# Mutating a nanobody against a bacterial DUF2283 protein

The target was a DUF2283 domain-containing protein from bacteria.

Target sequence: MKVHYDEKSDAVYIRLDDKQKIIESKEVESGVILDFDVNGKVIGVEILNVKDRIGSDQLKELKFQVAN

Starting nanobody, numbered sequentially along the chain: DVQLVESGGGLVNPGGSLRLSCAASGRTISKYSTGWFRQAPGKEREFVVAINRKGITVDAVSLEGRFTISRDNAKNTVYLQINSLRPEDTAVYYCASGLHLMLDLLPDEEFYQYWGQGTLVTVSS

This is the structural model for those sequences.
Amino acid sequence: MKVHYDEKSDAVYIRLDDKQKIIESKEVESGVILDFDVNGKVIGVEILNVKDRIGSDQLKELKFQVAN
Amino acid sequence: DVQLVESGGGLVNPGGSLRLSCAASGRTISKYSTGWFRQAPGKEREFVVAINRKGITVDAVSLEGRFTISRDNAKNTVYLQINSLRPEDTAVYYCASGLHLMLDLLPDEEFYQYWGQGTLVTVSS
């Protein structure tokens, strides 16, 4: 899983599976794009306008936690 | 259905300039990203330049800024201005359309769902 932020575009991309090819992409909500493989699985997510969603200071840190 | 049609290719002298057009139908270009790619004889297709829906551009550093993308939303058309043409610029040029905004994704062909047929640019001495 790869996650990165592009400050110029103000977008985050999350690649869940980098071994499968994207065959279709859809903007499912304003500023939320899903990428699908041949089996219909989501393998990528792009989120736009990230500063409006979480604030600039939140972009310095990513916390990944496993819930019980 | 989304269709992209390139035009403006042809034979040009070294040092000259050429403007390619990519006319789109079935999709409003201002809501999407558009990229230009090229394929020279015997080589893999390579990224040239792209513009995202916010109008922000990214280009291939190796092309030294000689390639400029622009768009005319009223005509639903994207342009590629090529300056200071060199023989190594001889290639079929393709436009492509995709959803993604992030600039570091735009050089990768995987992020483009629709492609034009290509237009040939030949640079001769």
């Amino acid at each position: 899983m790869k996650v990165h932020y592009d400050e110029k575009s103000d977008a985050v991309y999350i690649r869940l599976d980098d071994k499968q090819k994207i065959i279709e992409s859809k903007e499912v909500e304003s500023g939320v794009i899903l990428d699908f493989d041949v089996n219909g699985k989501v393998i990528g997510v792009e989120i736009l306008n990230v500063k409006d969603r979480i604030g600039s200071d939140q972009l310095k840190e990513l916390k990944f936690q496993v819930a019980n | 259905d989304v269709q992209l049609v390139e035009s403006g290719g042809g034979l040009v002298n070294p040092g000259g300039s050429l403007r390619l057009s990519c006319a789109a139908s079935g999709r409003t270009i201002s809501k999407y990203s558009t990229g230009w790619f090229r394929q020279a004889p015997g080589k893999e297709r390579e990224f040239v330049v792209a513009i995202n829906r916010k109008g922000i551009t990214v280009d291939a550093v190796s092309l030294e800024g000689r390639f400029t993308i622009s768009r005319d939303n009223a005509k639903n058309t994207v342009y590629l201005q090529i300056n200071s043409l060199r023989p190594e610029d001889t290639a079929v040029y393709y436009c492509a359309s995709g959803l993604h905004l992030m600039l570091d994704l735009l050089p990768d062909e995987e992020f483009y769902q629709y492609w034009g047929q290509g237009t040939l640019v030949t640079v001769s001495s």

All structures and binding outcomes described here were predicted by computation, and none came from an assay.

## Asn for Arg53, Met for Leu105, Asp for Glu110

The first mutant had asparagine in place of Arg53 in CDR2 and, in CDR3, methionine in place of Leu105 and aspartate in place of Glu110. Arg53 had formed a salt bridge with target Glu27, Leu105 had rested on target Tyr13, and Glu110 had paired with target Arg15 while hydrogen-bonding to the backbone of target Ile22.

Relative to the starting design, these mutations weakened the predicted association. No reliable pose emerged, but shorter side chains at 53 and 110 may have compromised both salt bridges.

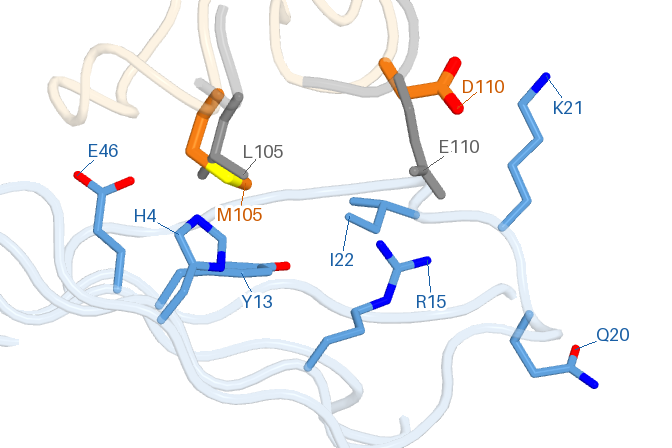
Asp110 and Met105 (orange) and the side chains they replaced (gray), with target residues (blue) including Tyr13, Arg15 and Ile22. In every panel, a dashed line is a polar contact in that particular model; the discussion ignores those that don't recur across predictions.

## His for Leu99, Val for Leu103, Asp for Glu110

This CDR3 mutant carried histidine in place of Leu99, valine in place of Leu103 and, again, aspartate in place of Glu110. Leu99 had lain against target Ser25, Lys26 and Ile33. Leu103 had touched target Lys8 and made a backbone hydrogen bond to target Asp6.

Versus the starting design, the mutant was predicted to be the weaker binder. Its placement was uncertain, and although Asp110 was common to both mutants so far, neither isolated its effect.

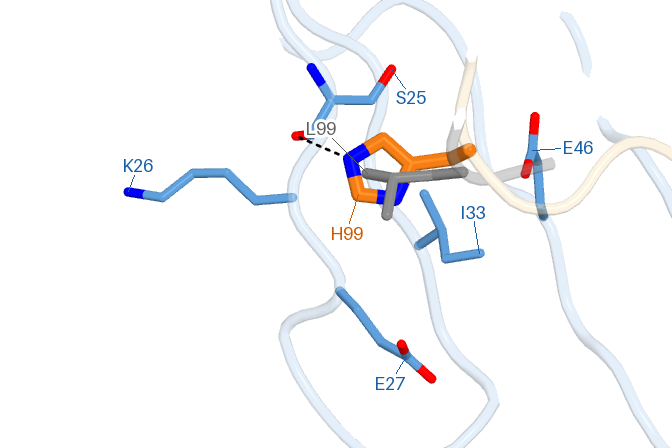
Histidine in place of Leu99, with target Ser25, Lys26 and Ile33.

## Ser for Asn52, Val for Leu101, Val for Leu103

Next came serine in place of Asn52 in CDR2 and valine in place of both Leu101 and Leu103 in CDR3. Asn52 had only grazed target Ser9. Leu101 had packed against target Ser9 and Leu48, its backbone hydrogen-bonded to target Ser9 and Glu46.

The net result was improved predicted binding, and all three mutations were carried forward. Ser52 made no lasting contact, Val101 kept the contacts with Glu46 and Leu48, and the Val103 backbone now bonded to Ser9. Smaller side chains may have let the loop settle better, though no single mutation could be credited.

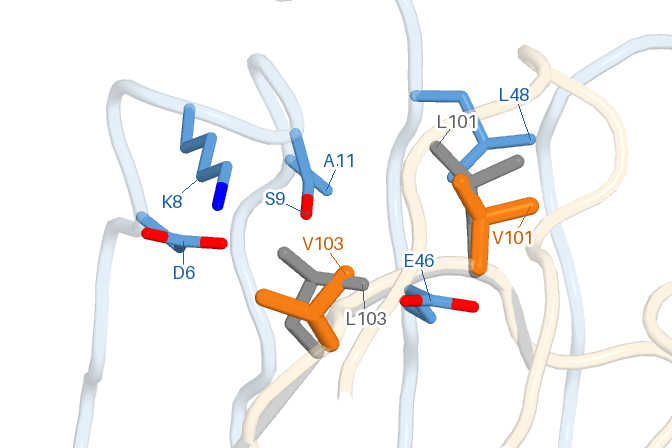
Valine in place of Leu101 and Leu103, with target Asp6, Ser9, Glu46 and Leu48.

## His for Leu99, Lys for Val101

Histidine in place of Leu99 was now combined with lysine in place of Val101, changing the residues that covered target Ile33 and Leu48.

The mutant was predicted to bind far less strongly than the best design so far, and it had no dependable pose. Putting polar or charged groups against those hydrophobic side chains was probably costly.

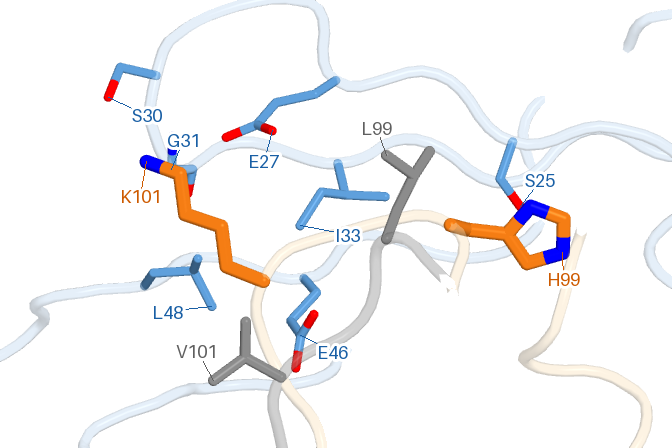
The His99 and Lys101 mutant laid onto the earlier design's pose, with target Ile33, Glu46 and Leu48.

## Gln for Leu99, Met for His100

Here glutamine stood in place of Leu99 and methionine in place of its neighbor His100. The histidine had packed against target Ile33 and Glu46 and hydrogen-bonded to target Asp35.

This nanobody was expected to bind less avidly than the best design so far. Gln99 still touched target Ser25 and Ile33, while Met100 lay against target Tyr13 and Glu46 with no bond to Asp35. Binder Met102 also lost its backbone bond to Glu46. Those losses plausibly outweighed a new contact between binder Val103 and target Lys8.

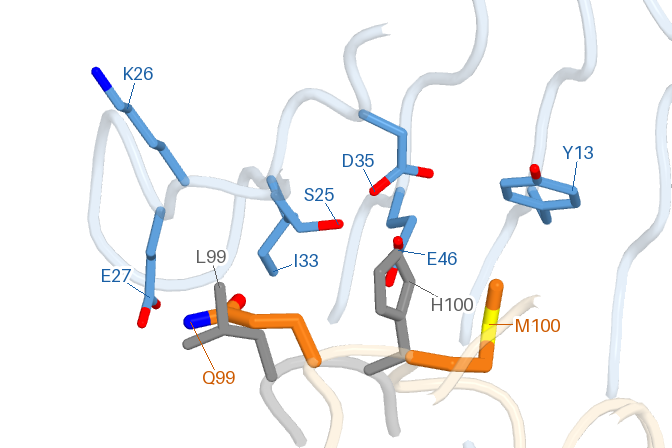
Glutamine in place of Leu99 and methionine in place of His100, with target Tyr13, Ser25, Ile33 and Asp35.

## Ile for Val101

The only mutation was isoleucine in place of Val101, which had touched target Leu48 and bonded through its backbone to target Glu46.

Relative to the best design so far, it greatly weakened the modelled association. There was no trustworthy pose to explain why one extra carbon mattered so much. Since leucine had been accommodated here, side-chain shape seemed a likelier cause than size alone.

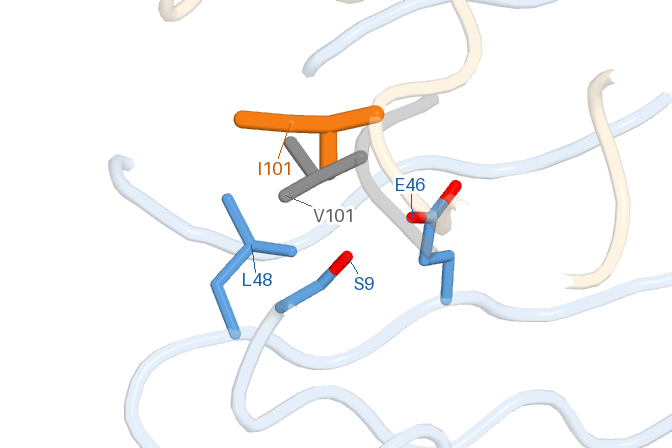
Isoleucine in place of Val101, with target Ser9, Glu46 and Leu48.

## Val for Ile56, Gln for Leu99, Leu for Phe111

This mutant had valine in place of Ile56, glutamine in place of Leu99 and leucine in place of Phe111. Ile56, in CDR2, had leaned on target Lys8, and Phe111, in CDR3, had spanned target Tyr13 and Ile22.

Against the best design so far, it was computed to be the weaker binder. Val56 lost steady contact and Leu111 reached only Ile22. Gln99 hydrogen-bonded to the backbone of target Ser25, binder His100 bonded to target Glu46, and binder Glu110 touched target Lys21, but these gains apparently did not repay the lost packing.

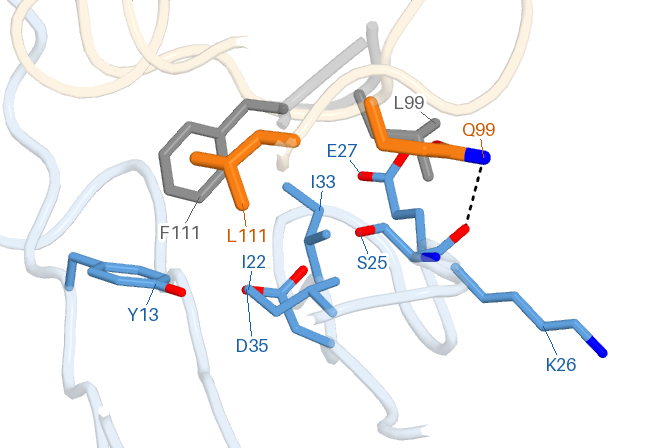
Glutamine in place of Leu99 and leucine in place of Phe111, with target Tyr13, Ile22 and Ser25.

## Tyr for Arg53

Tyrosine in place of Arg53 changed only the CDR2 residue that paired with target Glu27.

The upshot was poorer predicted binding than for the best design so far. Tyr53 merely brushed target Ser9 and Leu48. Binder Lys54 lost its hydrogen bond to target Asn49, and binder Met102 its contact with target Val12. The simplest reading was that a neutral ring could not replace the charge pair.

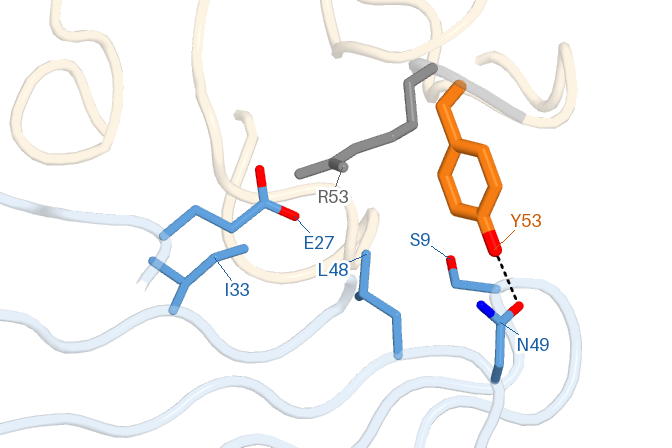
Tyrosine in place of Arg53, with target Ser9, Glu27 and Leu48.

## Leu for Ile56, Trp for Leu99, Tyr for Asp104

Leucine in place of Ile56 came with tryptophan in place of Leu99 and tyrosine in place of Asp104. That CDR3 aspartate had packed against and hydrogen-bonded to target His4, close to the like charge of target Asp6.

The mutant was predicted to bind much less strongly than the best design so far and could not be placed with confidence. The large rings may have crowded the interface, outweighing any relief from charge repulsion.

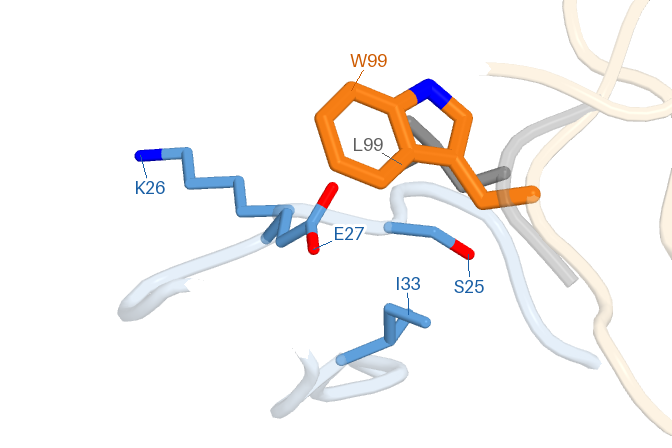
Tryptophan in place of Leu99, laid onto the earlier design's pose, with target Ser25, Lys26 and Ile33.

## Gln for Arg53, Lys for Glu110

Glutamine in place of Arg53 and lysine in place of Glu110 altered the partners of target Glu27 and Arg15, respectively.

This nanobody was expected to bind far less avidly than the best design so far. Its pose was unresolved, but the chemistry suggested a reason: one salt bridge lost its positive partner, and the other became a potential repulsion.

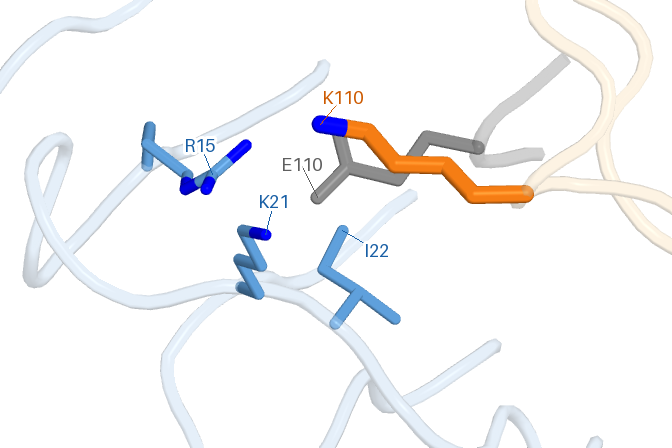
Lysine in place of Glu110, with target Arg15, Lys21 and Ile22.

## Tyr for His100

Tyrosine in place of His100 exchanged the ring that lay against target Ile33 and Glu46 and bonded to target Asp35.

Compared with the best design so far, the mutation sharply weakened the predicted association, leaving no credible pose. The longer tyrosine probably could not match both the fit and the hydrogen-bond geometry of histidine, consistent with methionine having lost the Asp35 bond earlier.

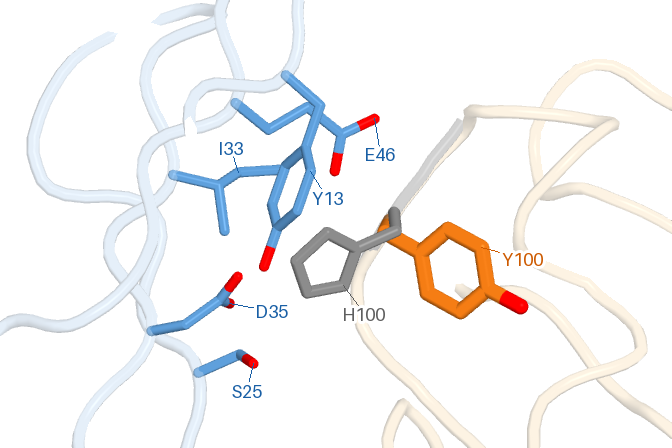
Tyrosine in place of His100, with target Ile33, Asp35 and Glu46.

## Leu for Met102, Glu for Asp108

This CDR3 mutant had leucine in place of Met102 and glutamate in place of Asp108. Met102 had stretched across target His4, Tyr5, Asp6, Ala11, Val12 and Tyr13, its backbone bonded to target Glu46. Asp108 had made no persistent contact.

Versus the best design so far, it was predicted to be about as good a binder, and it was not kept. Leu102 retained all those contacts except Tyr5, Glu108 stayed uninvolved, and binder Asp104 no longer sat near target Asp6. Leucine seemed to do much the same job as methionine.

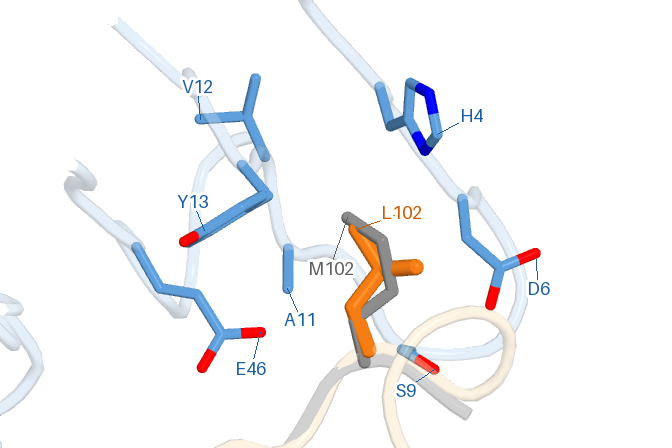
Leucine in place of Met102, with target His4, Ala11, Val12 and Tyr13.

## Asn for Asp104, Lys for Glu110, Trp for Phe111

Asparagine in place of Asp104 was joined by lysine in place of Glu110 and tryptophan in place of Phe111. Between them, the old residues had engaged target His4, Tyr13, Arg15 and Ile22.

The result was far poorer computed binding than for the best design so far, with no convincing pose. Lysine facing Arg15 was again a suspect, although it never appeared alone and the bulkier tryptophan could have contributed.

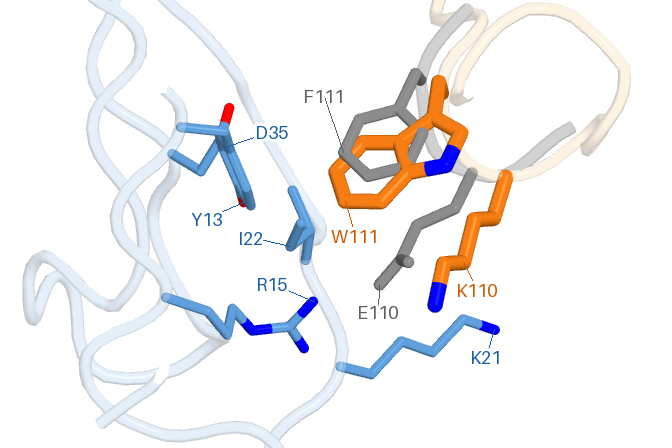
Tryptophan in place of Phe111 and lysine in place of Glu110, with target Tyr13, Arg15 and Ile22.

## Tyr for Leu105

Tyrosine in place of Leu105 put an aromatic ring where leucine had rested on target Tyr13.

The mutant was predicted to bind less strongly than the best design so far. Yet Tyr105 kept that contact and added packing and a hydrogen bond with target His4. Binder Val101 and Val103 gained backbone bonds to target Ser9 and Asp6, respectively, and Val103 touched target Lys8. The contacts did not explain the outcome.

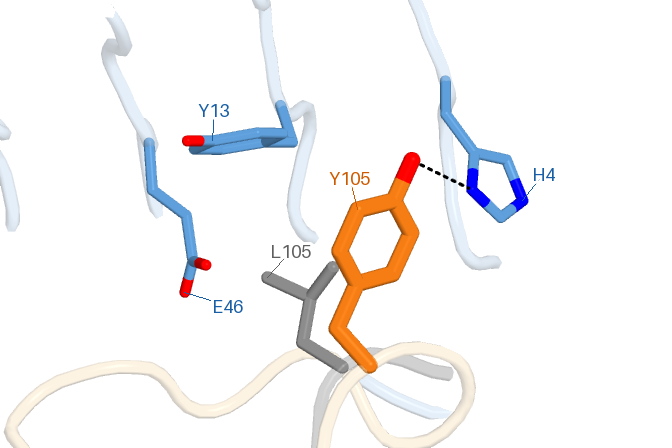
Tyrosine in place of Leu105, with target His4, Tyr13 and Glu46.

## Thr for Met102

Threonine in place of Met102 put a short, polar side chain where methionine had covered target His4 to Asp6 and Ala11 to Tyr13.

This nanobody was expected to bind more avidly than the best design so far, and it took over that role. Thr102 packed only against His4 and Asp6, but it kept the backbone bond to target Glu46 and added another through its hydroxyl. The binder's Val103 backbone switched from target Ser9 to Asp6, and binder Ile56 reached Ser9.

The extra bond to Glu46 was a likely reason, since neither methionine nor leucine could supply it. Binder Asp104 also ceased to lie near Asp6, but that had happened in the Leu102 mutant without benefit.

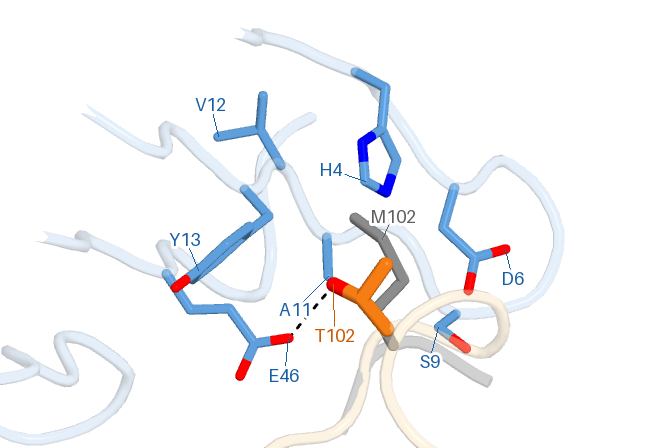
Threonine in place of Met102, with target His4, Asp6 and Glu46.

## Tyr for Arg53, Trp for Phe111

The Thr102 design was given tyrosine in place of Arg53, the partner of target Glu27, and tryptophan in place of Phe111, which lay on target Tyr13 and Ile22.

Relative to the best design so far, the pair greatly weakened the predicted association, and no secure pose was found. Tyr53 had already been unfavorable alone, and tryptophan may have added a poor fit to the missing salt bridge.

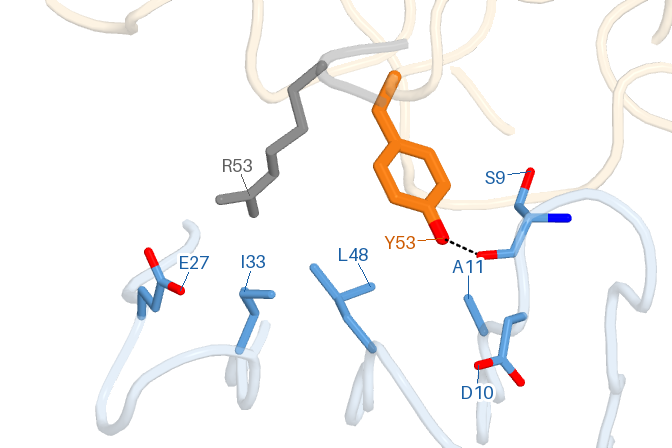
Tyrosine in place of Arg53, with target Ser9, Glu27, Ile33 and Leu48.

## Leu for Val103, Leu for Pro107

Leucine in place of Val103 restored the starting residue, alongside leucine in place of Pro107, also in CDR3. Val103 had offered only a backbone bond to target Asp6, and Pro107 had no stable contact.

Versus the best design so far, this mutant was predicted to be the stronger binder, and it was kept. Leu103 retained the Asp6 bond and packed against target Lys8, while Leu107 made no regular contact. Binder Ile56 and His100 lost packing against target Lys8 and Asp35, respectively. Leucine's longer reach may have helped, as might freeing the loop of a proline, but the two effects were not separated.

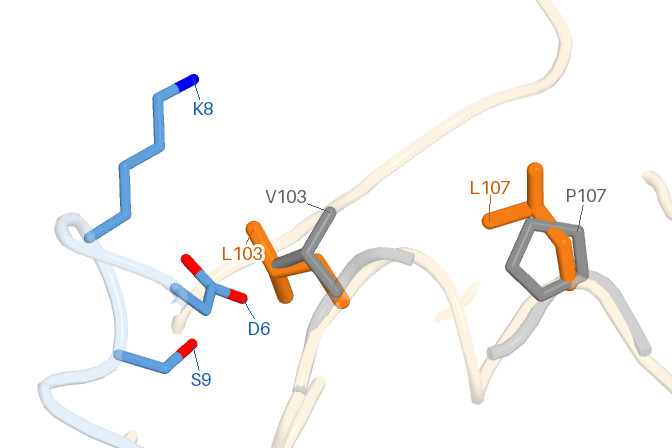
Leucine in place of Val103 and Pro107, with target Asp6, Lys8 and Ser9.

## The resulting design

That mutant was the best overall, differing from the start by Ser52, Val101, Thr102 and Leu107. Its predicted binding was far better than the starting nanobody's, although the interface was modelled with only moderate confidence.

Final sequence: DVQLVESGGGLVNPGGSLRLSCAASGRTISKYSTGWFRQAPGKEREFVVAISRKGITVDAVSLEGRFTISRDNAKNTVYLQINSLRPEDTAVYYCASGLHVTLDLLLDEEFYQYWGQGTLVTVSS

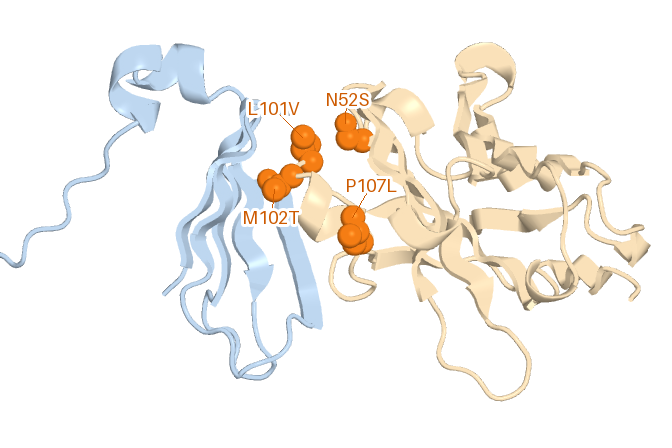
The final complex, with the target in pale blue, the nanobody in pale orange and the side chains that differ from the start as orange spheres.

## What this target wants from a binder

The predictions favored a CDR3 whose backbone at 101 to 103 hydrogen-bonded to target Asp6, Ser9 and Glu46. Along that stretch they preferred valine at 101 against target Leu48, a small hydroxyl-bearing residue at 102 for Glu46 and, at least alongside Leu107, leucine at 103 against target Lys8.

Around it, they favored keeping binder His100 for target Asp35, Leu99 on target Ile33, Leu105 and Phe111 on target Tyr13, and the charges of Arg53 and Glu110 opposite target Glu27 and Arg15. Binder Lys54 and Asp104 supplied further hydrogen bonds. Single mutations supported the choices at 53, 100, 101, 102 and 105, whereas the evidence at 99, 103, 104, 110 and 111 came only from combinations.

The predictions argued against disturbing either salt bridge, placing isoleucine at 101 or introducing larger aromatic rings at the interface. Extra contacts alone were a poor guide: Tyr105 added some and lowered predicted binding, while Thr102 traded broad packing for a hydrogen bond and raised it.